Engineer: What is the target, and where does the binder sit?

Analyst: It is the 4'-phosphopantetheinyl transferase Npt, from an enzyme family that activates carrier proteins. The site spans several helices, strands and loops, mixing hydrophobic and charged side chains. All structures and outcomes here are model predictions, and none is an experimental result.

Engineer: The target sequence is: MRDLLPPEVAVAVAEADDWVGELLPAERACLGERVVESRQRDFTAGRVCARRALARLGVPSVAVPSAPNRSPVWPAGVVGTITHTRGYCAAATARADQVRSVGMDAERHKELNAGVRRLIGLPEEWDDCARLPAGVSWPAVLFSAKETVYKVWHPVVGTWLDFHDARVELDPDSGLFTARITAARLDAAPVPDPPATITGRFAVDAGLVRTAAILLPR

The starting design, an 89-residue minibinder, is: MSEIVKFALEILQQDGSFSMKRNLYKKILMEVLIEVVGLDEEKAIEVAEKIVEKLFKKFDDDEERLEKFVKIVEKIEKTGSYEDVEDID

Modelled complex:
Amino acid sequence: MRDLLPPEVAVAVAEADDWVGELLPAERACLGERVVESRQRDFTAGRVCARRALARLGVPSVAVPSAPNRSPVWPAGVVGTITHTRGYCAAATARADQVRSVGMDAERHKELNAGVRRLIGLPEEWDDCARLPAGVSWPAVLFSAKETVYKVWHPVVGTWLDFHDARVELDPDSGLFTARITAARLDAAPVPDPPATITGRFAVDAGLVRTAAILLPR
Amino acid sequence: MSEIVKFALEILQQDGSFSMKRNLYKKILMEVLIEVVGLDEEKAIEVAEKIVEKLFKKFDDDEERLEKFVKIVEKIEKTGSYEDVEDID
């Protein structure tokens, strides 16, 4: 994940052998008492990564609880994001005066079924993917990019962004993606300057699809 | 089996990360809440998140979770309401 984000973003990664750690009391209070062991371990790994990313940013390592909408609560002046999949967890943090928003996503590299492809993609996006090199699940990359775009969008705009509200172009030579938000969704946004375009990076390696993006300050 | 349930089953059999599966469940449930109950988008998001959170906390097994989800959707279709399904057991 470090390779997909600029130097002003602090990143911590944990793989299966690094998931050891404890929740702080304010974090544990956000996790229900009847939650199964695997979910407790995933939630714990995410918060441990988040605290490591805060430390690497030079911010005191404090608890990262959940907001009512289940998103992580970052210290004042910090933006951040957490992602995990089987065998991989990452957190990213940045100072809000250097980075307006940050999003990232990690998925196991696999094919998506026809129903999921219909749910997530625009016809233009499938036409574009048909021209991309073989050996990659481009639907999985597209899904991950749209997850990252939502994570960048939502903290800034505060509204829902549906899969079809963004058109994503993938460039396999540069590892860049560009998401263009629809005019209708921009017009409906309750803020004065919603991001019309979100640019990020993707990589497909080691059985993972990874995507990340930031918004710079206006 | 309703067309909504058939659509859900096609999509939700996707193997994937916890986050991917959770988001697919949420998206389908939002569509059901909007189309069948008539909730606005903000309310549908809120309700879908609460139901999916409970579902994923209670059921580790993908097959059992999907079976419970189908029952939730069927109840929403039958009653036009989401309030009775928030208490999943």

The first step edits the binder with Gln14Lys and Asn23Glu. Gln14, in a loop, hydrogen-bonds to the target's backbone at Glu111 and Asn113, while Asn23, in helix 2, bonds to its Glu147. What's the likely effect?

Analyst: Likely a large loss in binding, with no reliable pose. Lysine cannot reproduce the amide's bonding pattern, and glutamate may repel Glu147. Either could be responsible.

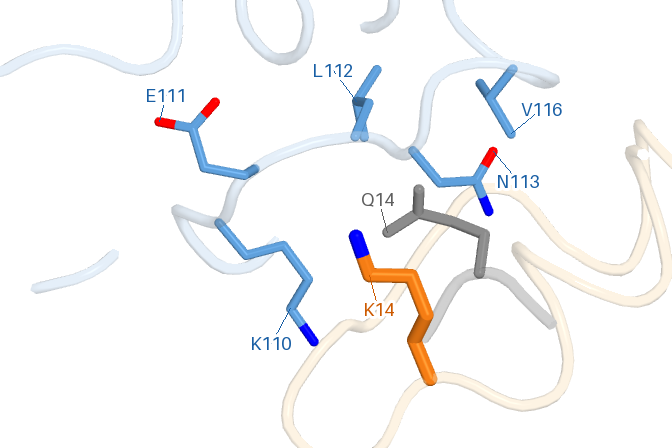
Gln14Lys is laid onto the earlier pose near target Glu111 and Asn113, with the old side chain gray, the new one orange and target residues blue. These views use one predicted model apiece and draw its polar contacts as dashes; only those that persist from model to model count as bonds in the text.

Engineer: Back on the starting design, take Glu10Trp and Glu53Trp, in helices 1 and 3. The glutamates form salt bridges with the target's Arg118 and Arg70, respectively. Would this variant bind less well?

Analyst: Yes, far less well in the prediction, and its placement is uncertain. Losing both charge pairs while adding bulk probably spoils the fit.

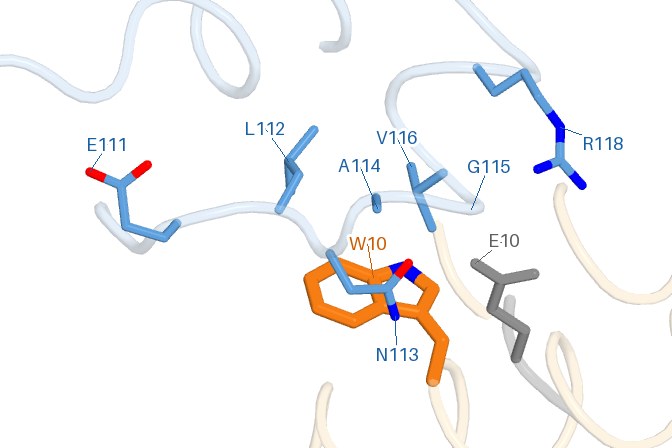
Glu10Trp is laid onto the earlier pose near target Gly115 and Arg118.

Engineer: Glu41, in helix 3, rests on the target's Trp160 and pairs with its Arg185, while Glu53 pairs with Arg70. Do Glu41Thr and Glu53Arg weaken or strengthen binding?

Analyst: They sharply weaken predicted binding, leaving no dependable pose. Threonine is short and uncharged, and arginine would face another positive charge.

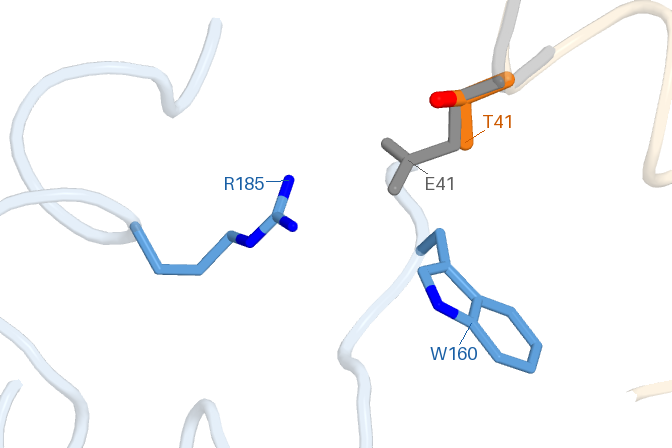
Glu41Thr is laid onto the earlier pose near target Trp160 and Arg185.

Engineer: What's the likely effect of Glu10His and Glu41Ser, which replace the partners of the target's Arg118 and Arg185?

Analyst: Likely another large loss, with no settled placement. The target's arginines seem to favor acidic partners, though no glutamate is changed alone. The starting design stays ahead.

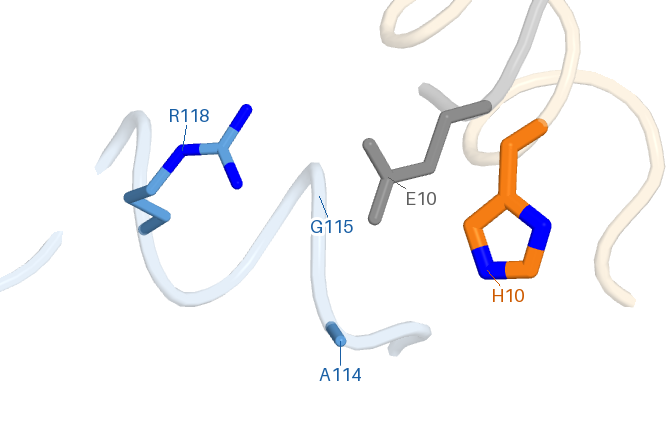
Glu10His is laid onto the earlier pose near target Gly115 and Arg118.

Engineer: Phe18, at the start of helix 2, lies against the target's Arg39. Leu66, in helix 4, has no lasting target contact. Would Phe18Pro with Leu66Ile bind less well?

Analyst: No, it is predicted to bind better, and both edits carry forward. Pro18 meets the target's His84, and the binder's Ser17 gains a backbone hydrogen bond to target Glu107. Ile66 stays off the interface. Proline often suits a helix's first turn and may steady this one, but the credit cannot be divided.

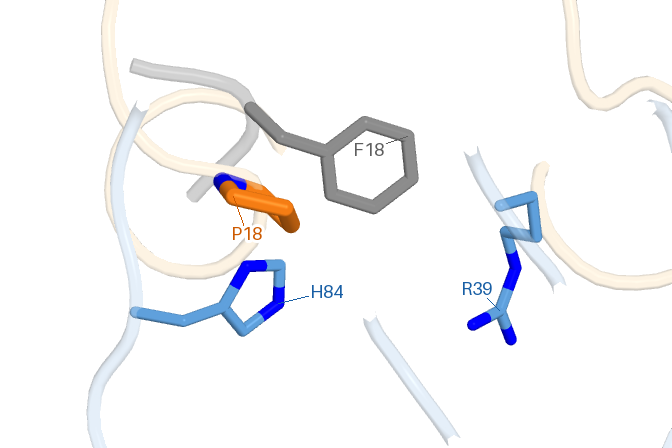
Phe18Pro is shown with target Arg39 and His84.

Engineer: Asn23 bonds to the target's Glu147. Asp60, in a loop, bonds to the backbone of target Val36 and pairs with Arg39. Do Asn23Trp and Asp60Leu weaken or strengthen binding?

Analyst: Neither; modelled binding is steady, so they are not kept. Trp23 packs against the target's Leu119, Ile120, Phe143 and Phe163, while Leu60 retains only packing on Val36. New hydrophobic contact may offset the lost polar bonds.

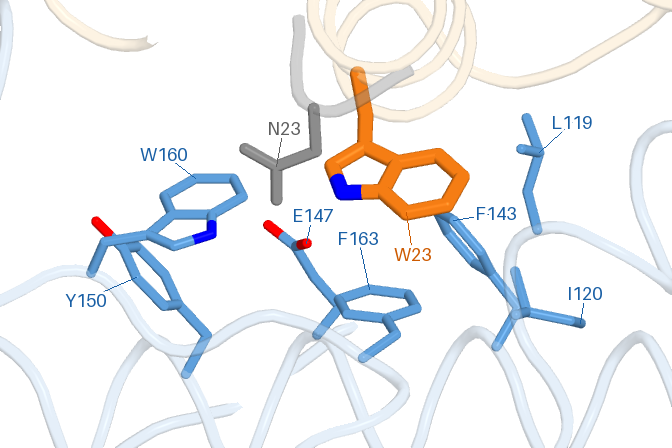
Asn23Trp is shown with target Leu119, Phe143, Glu147 and Phe163.

Engineer: Ile11, in helix 1, contacts the target's Gly115 and Leu119. Arg22, in helix 2, sits near its Arg39 and Arg70. What's the likely effect of Ile11Ala and Arg22Gln?

Analyst: Likely a gain, and both join the best design so far. Ala11 stays against Gly115 and makes a backbone hydrogen bond to target Asn113, while Gln22 just grazes target Asn69. Less charge repulsion and a snugger helix 1 are both plausible reasons.

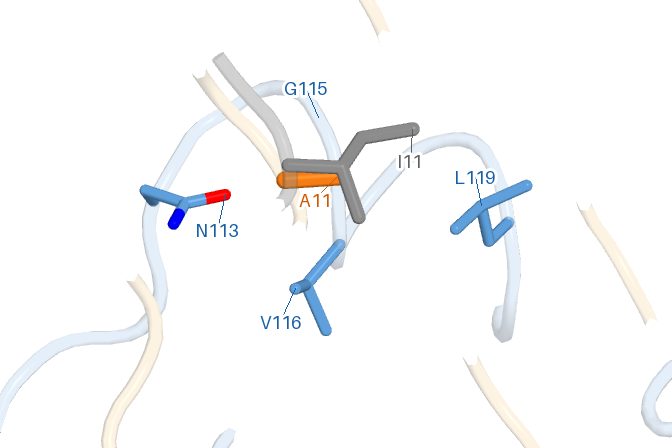
Ile11Ala is shown with target Asn113, Gly115 and Leu119.

Engineer: Neither Glu35, in helix 2, nor Lys78, in helix 4, keeps contact with the target. Would Glu35Lys with Lys78Glu bind less well?

Analyst: No, about as well by prediction, and neither is retained. Both stay off the interface and the net charge is unchanged, which may explain the tolerance.

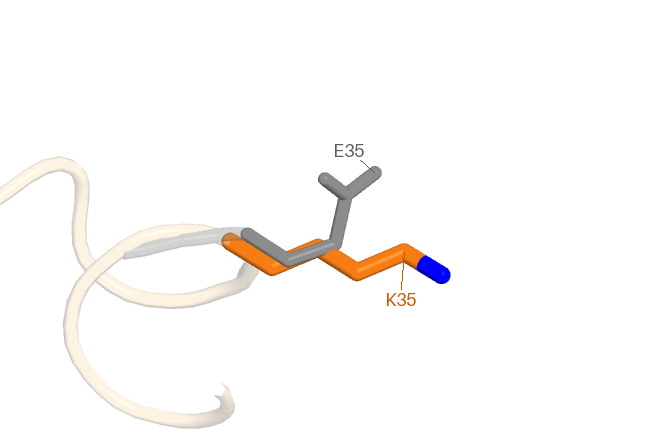
Glu35Lys is shown with no target residue close enough to draw.

Engineer: In helix 2, Lys27 pairs with the target's Asp162 and contacts its Leu119 and Phe163, while Glu31 brushes Leu119. Do Lys27Tyr and Glu31Gln weaken or strengthen binding?

Analyst: They weaken it in the model, so they are dropped. The binder shifts, Tyr27 lies against the target's Trp160, Asp162 and Phe163, and Gln31 makes no steady contact. Aromatic packing may not make up for the lost salt bridge.

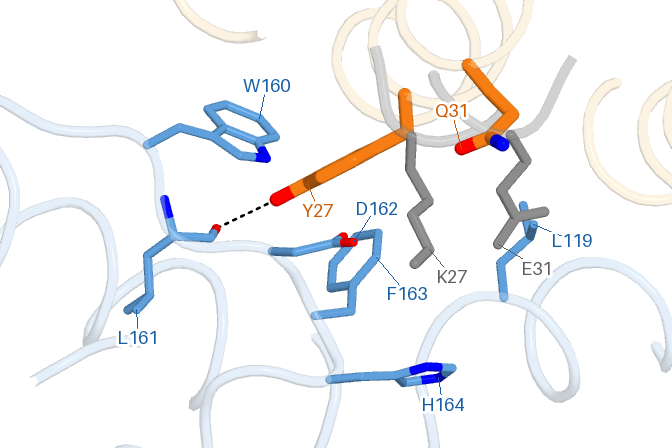
Lys27Tyr and Glu31Gln are shown with target Leu119, Trp160, Asp162 and Phe163.

Engineer: Gln14 bonds to the target's backbone and packs against its Leu112 and Val116. Ile28, in helix 2, rests on target Leu119. What's the likely effect of Gln14Asn and Ile28Glu?

Analyst: Likely a large loss, without a trustworthy pose. Asparagine keeps the amide but may fall short of the backbone, and glutamate puts a charge against a hydrophobic surface.

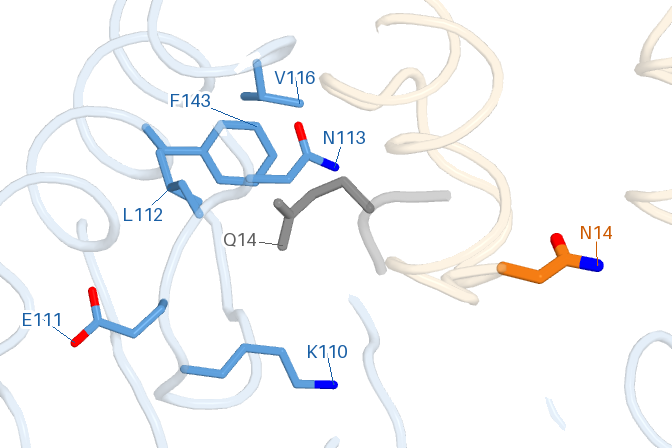
Gln14Asn is laid onto the earlier pose near target Glu111, Leu112 and Asn113.

Engineer: Asp15, in the loop, pairs with the target's Arg86 and Lys110. Ile45, in helix 3, touches its Trp160. Would Asp15Met with Ile45Phe bind less well than the best design so far?

Analyst: Yes, much less well, as computed. Met15 turns to the target's Leu112 and Phe143, and Phe45 contacts its Thr159 and Trp160. Helix 1 also loses contacts, suggesting that the salt bridges help position it, though the bulkier Phe45 could contribute.

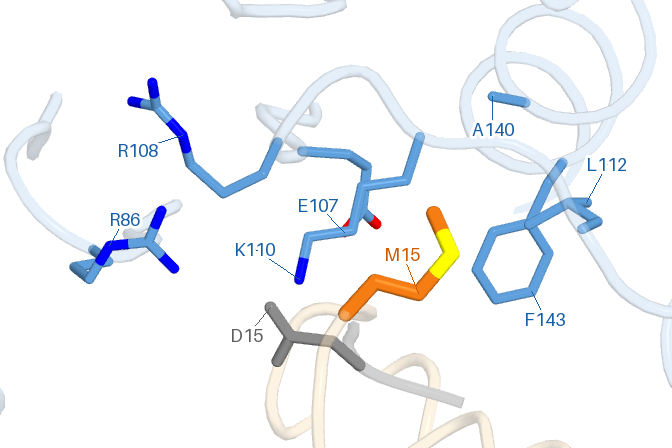
Asp15Met is shown with target Arg86, Lys110, Leu112 and Phe143.

Engineer: Do Gln14His and Leu24Ile weaken or strengthen binding? Gln14 holds those backbone bonds, and Leu24, in helix 2, packs against the target's Val116, Phe143 and Phe163.

Analyst: Predicted binding weakens, and neither is kept. His14 contacts Val116 and Phe143 but lacks the bonds, and Ile24 only skims the surface. Both shapes seem to fit less closely.

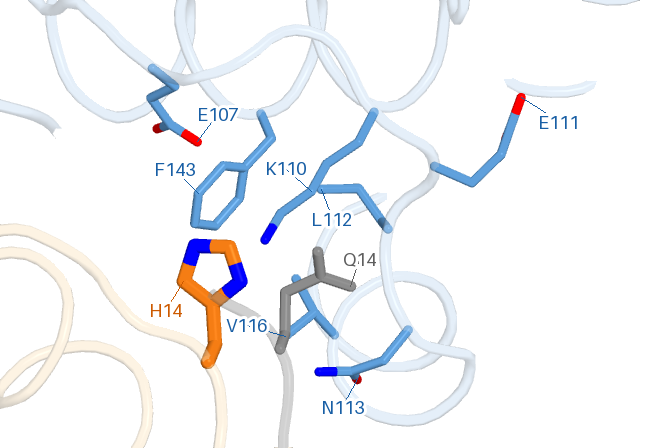
Gln14His is shown with target Glu111, Asn113, Val116 and Phe143.

Engineer: What's the likely effect of Glu10Ile and Gln14Arg? Here both original residues hydrogen-bond to the target's Asn113, Glu10 through its own backbone.

Analyst: Likely a large loss. The binder adopts a different pose, with Ile10 on the target's Phe143 and Arg14 pairing with its Glu147. That fits Gln14 helping to fix the binder's position, although it is never edited alone.

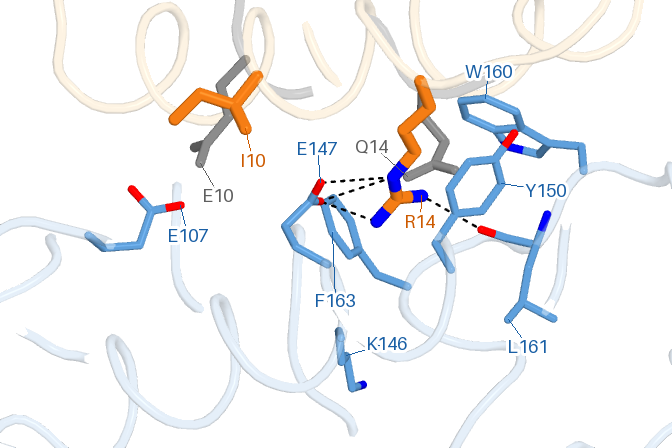
Gln14Arg and Glu10Ile are shown near target Glu147, Tyr150 and Trp160, with the old binder laid onto the new pose.

Engineer: In helix 2, Met20 packs against the target's Phe143, Glu147 and Phe163, while Gln22 grazes its Asn69. Would Met20Tyr with Gln22Phe bind less well?

Analyst: Yes, it is expected to bind far less well. Tyr20 contacts the target's Val116 and Phe143, and Phe22 still hardly reaches Asn69. The binder's Leu24 loses both target phenylalanines, so the rigid tyrosine may crowd a space that flexible methionine fits.

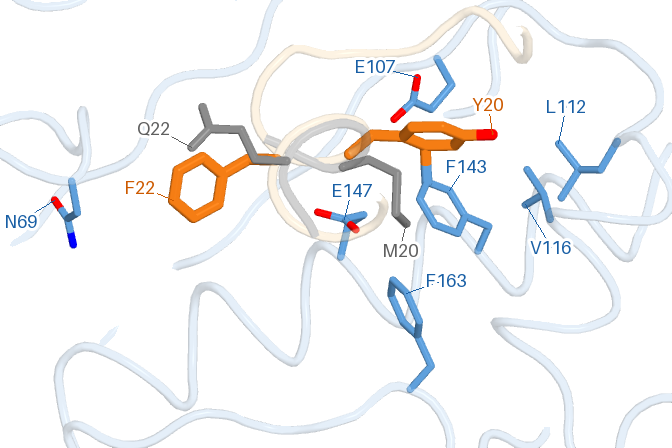
Met20Tyr and Gln22Phe are shown with target Asn69, Val116, Phe143 and Phe163.

Engineer: Gly16, in the loop, lightly touches the target's Glu107, and Lys26, in helix 2, lies on its Trp160. Do Gly16Val and Lys26Met weaken or strengthen binding?

Analyst: They strengthen predicted binding, and both carry forward. Val16 reaches the target's Phe143, while Met26 keeps the Trp160 contact without a charge. Either may help by covering an aromatic surface with a nonpolar side chain.

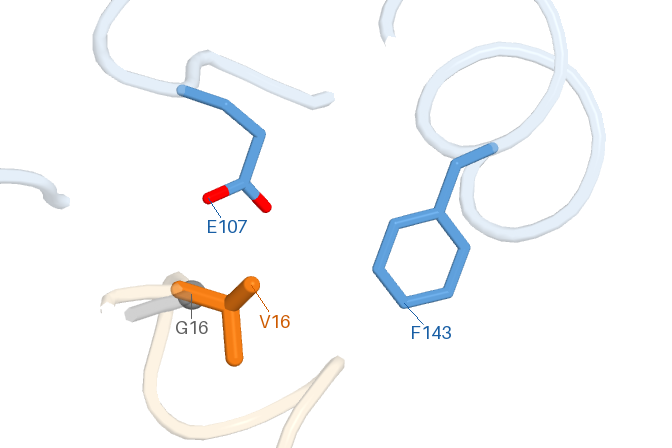
Gly16Val is shown with target Glu107 and Phe143.

Engineer: Glu31 now pairs with the target's Arg118, and Asp60 contacts its Val35 and Arg39 and bonds to the Val36 backbone. What's the likely effect of Glu31Arg and Asp60Val?

Analyst: Likely a loss, so neither is kept. Arg31 merely brushes target Leu119, and Val60 only packs against Val36. Reversing the charge near Arg118 may matter more, since Asp60Leu is tolerated in another pairing.

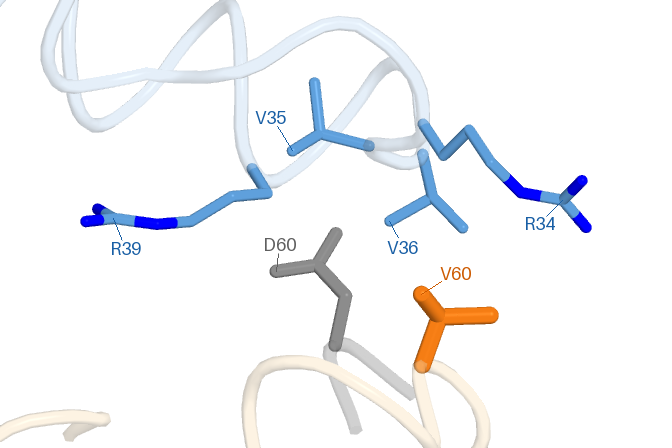
Asp60Val is shown with target Val35, Val36 and Arg39.

Engineer: Which design comes out best overall?

Analyst: The one carrying Ile11Ala, Gly16Val, Phe18Pro, Arg22Gln, Lys26Met and Leu66Ile. It is predicted to bind far better than the start, with a confidently modelled interface. Its sequence is: MSEIVKFALEALQQDVSPSMKQNLYMKILMEVLIEVVGLDEEKAIEVAEKIVEKLFKKFDDDEERIEKFVKIVEKIEKTGSYEDVEDID

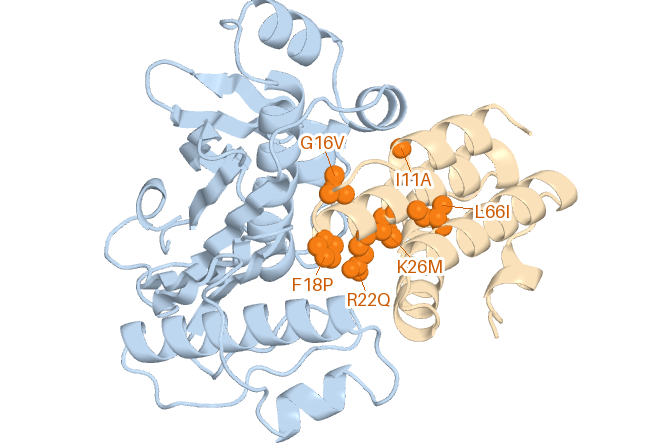
The final complex has the target in pale blue, the binder in pale orange and the side chains that differ from the start as orange spheres.

Engineer: So what does this target want from a binder?

Analyst: With the caveat that every edit comes in a pair, the predictions favor a precisely bonded loop beside a hydrophobic patch. The binder's Gln14 holds the target's backbone at Glu111 and Asn113, Asp15 pairs with Arg86 and Lys110, and Ser17 bonds to Asp105 and Glu107. The binder's Val16, Met20 and Leu24 cover the target's Phe143, Ile28 covers Leu119, and Met26, Met30 and Ile45 cover Trp160.

Around that core, the predictions favor keeping glutamate at binder positions 10, 31, 41 and 53, lysine at 27 opposite the target's Asp162, a small residue at 11 and proline at 18. They argue against replacing Gln14, removing Asp15's charge, putting a bulky ring at 20 or an acid at 28, and placing positive charges beside the target's arginines.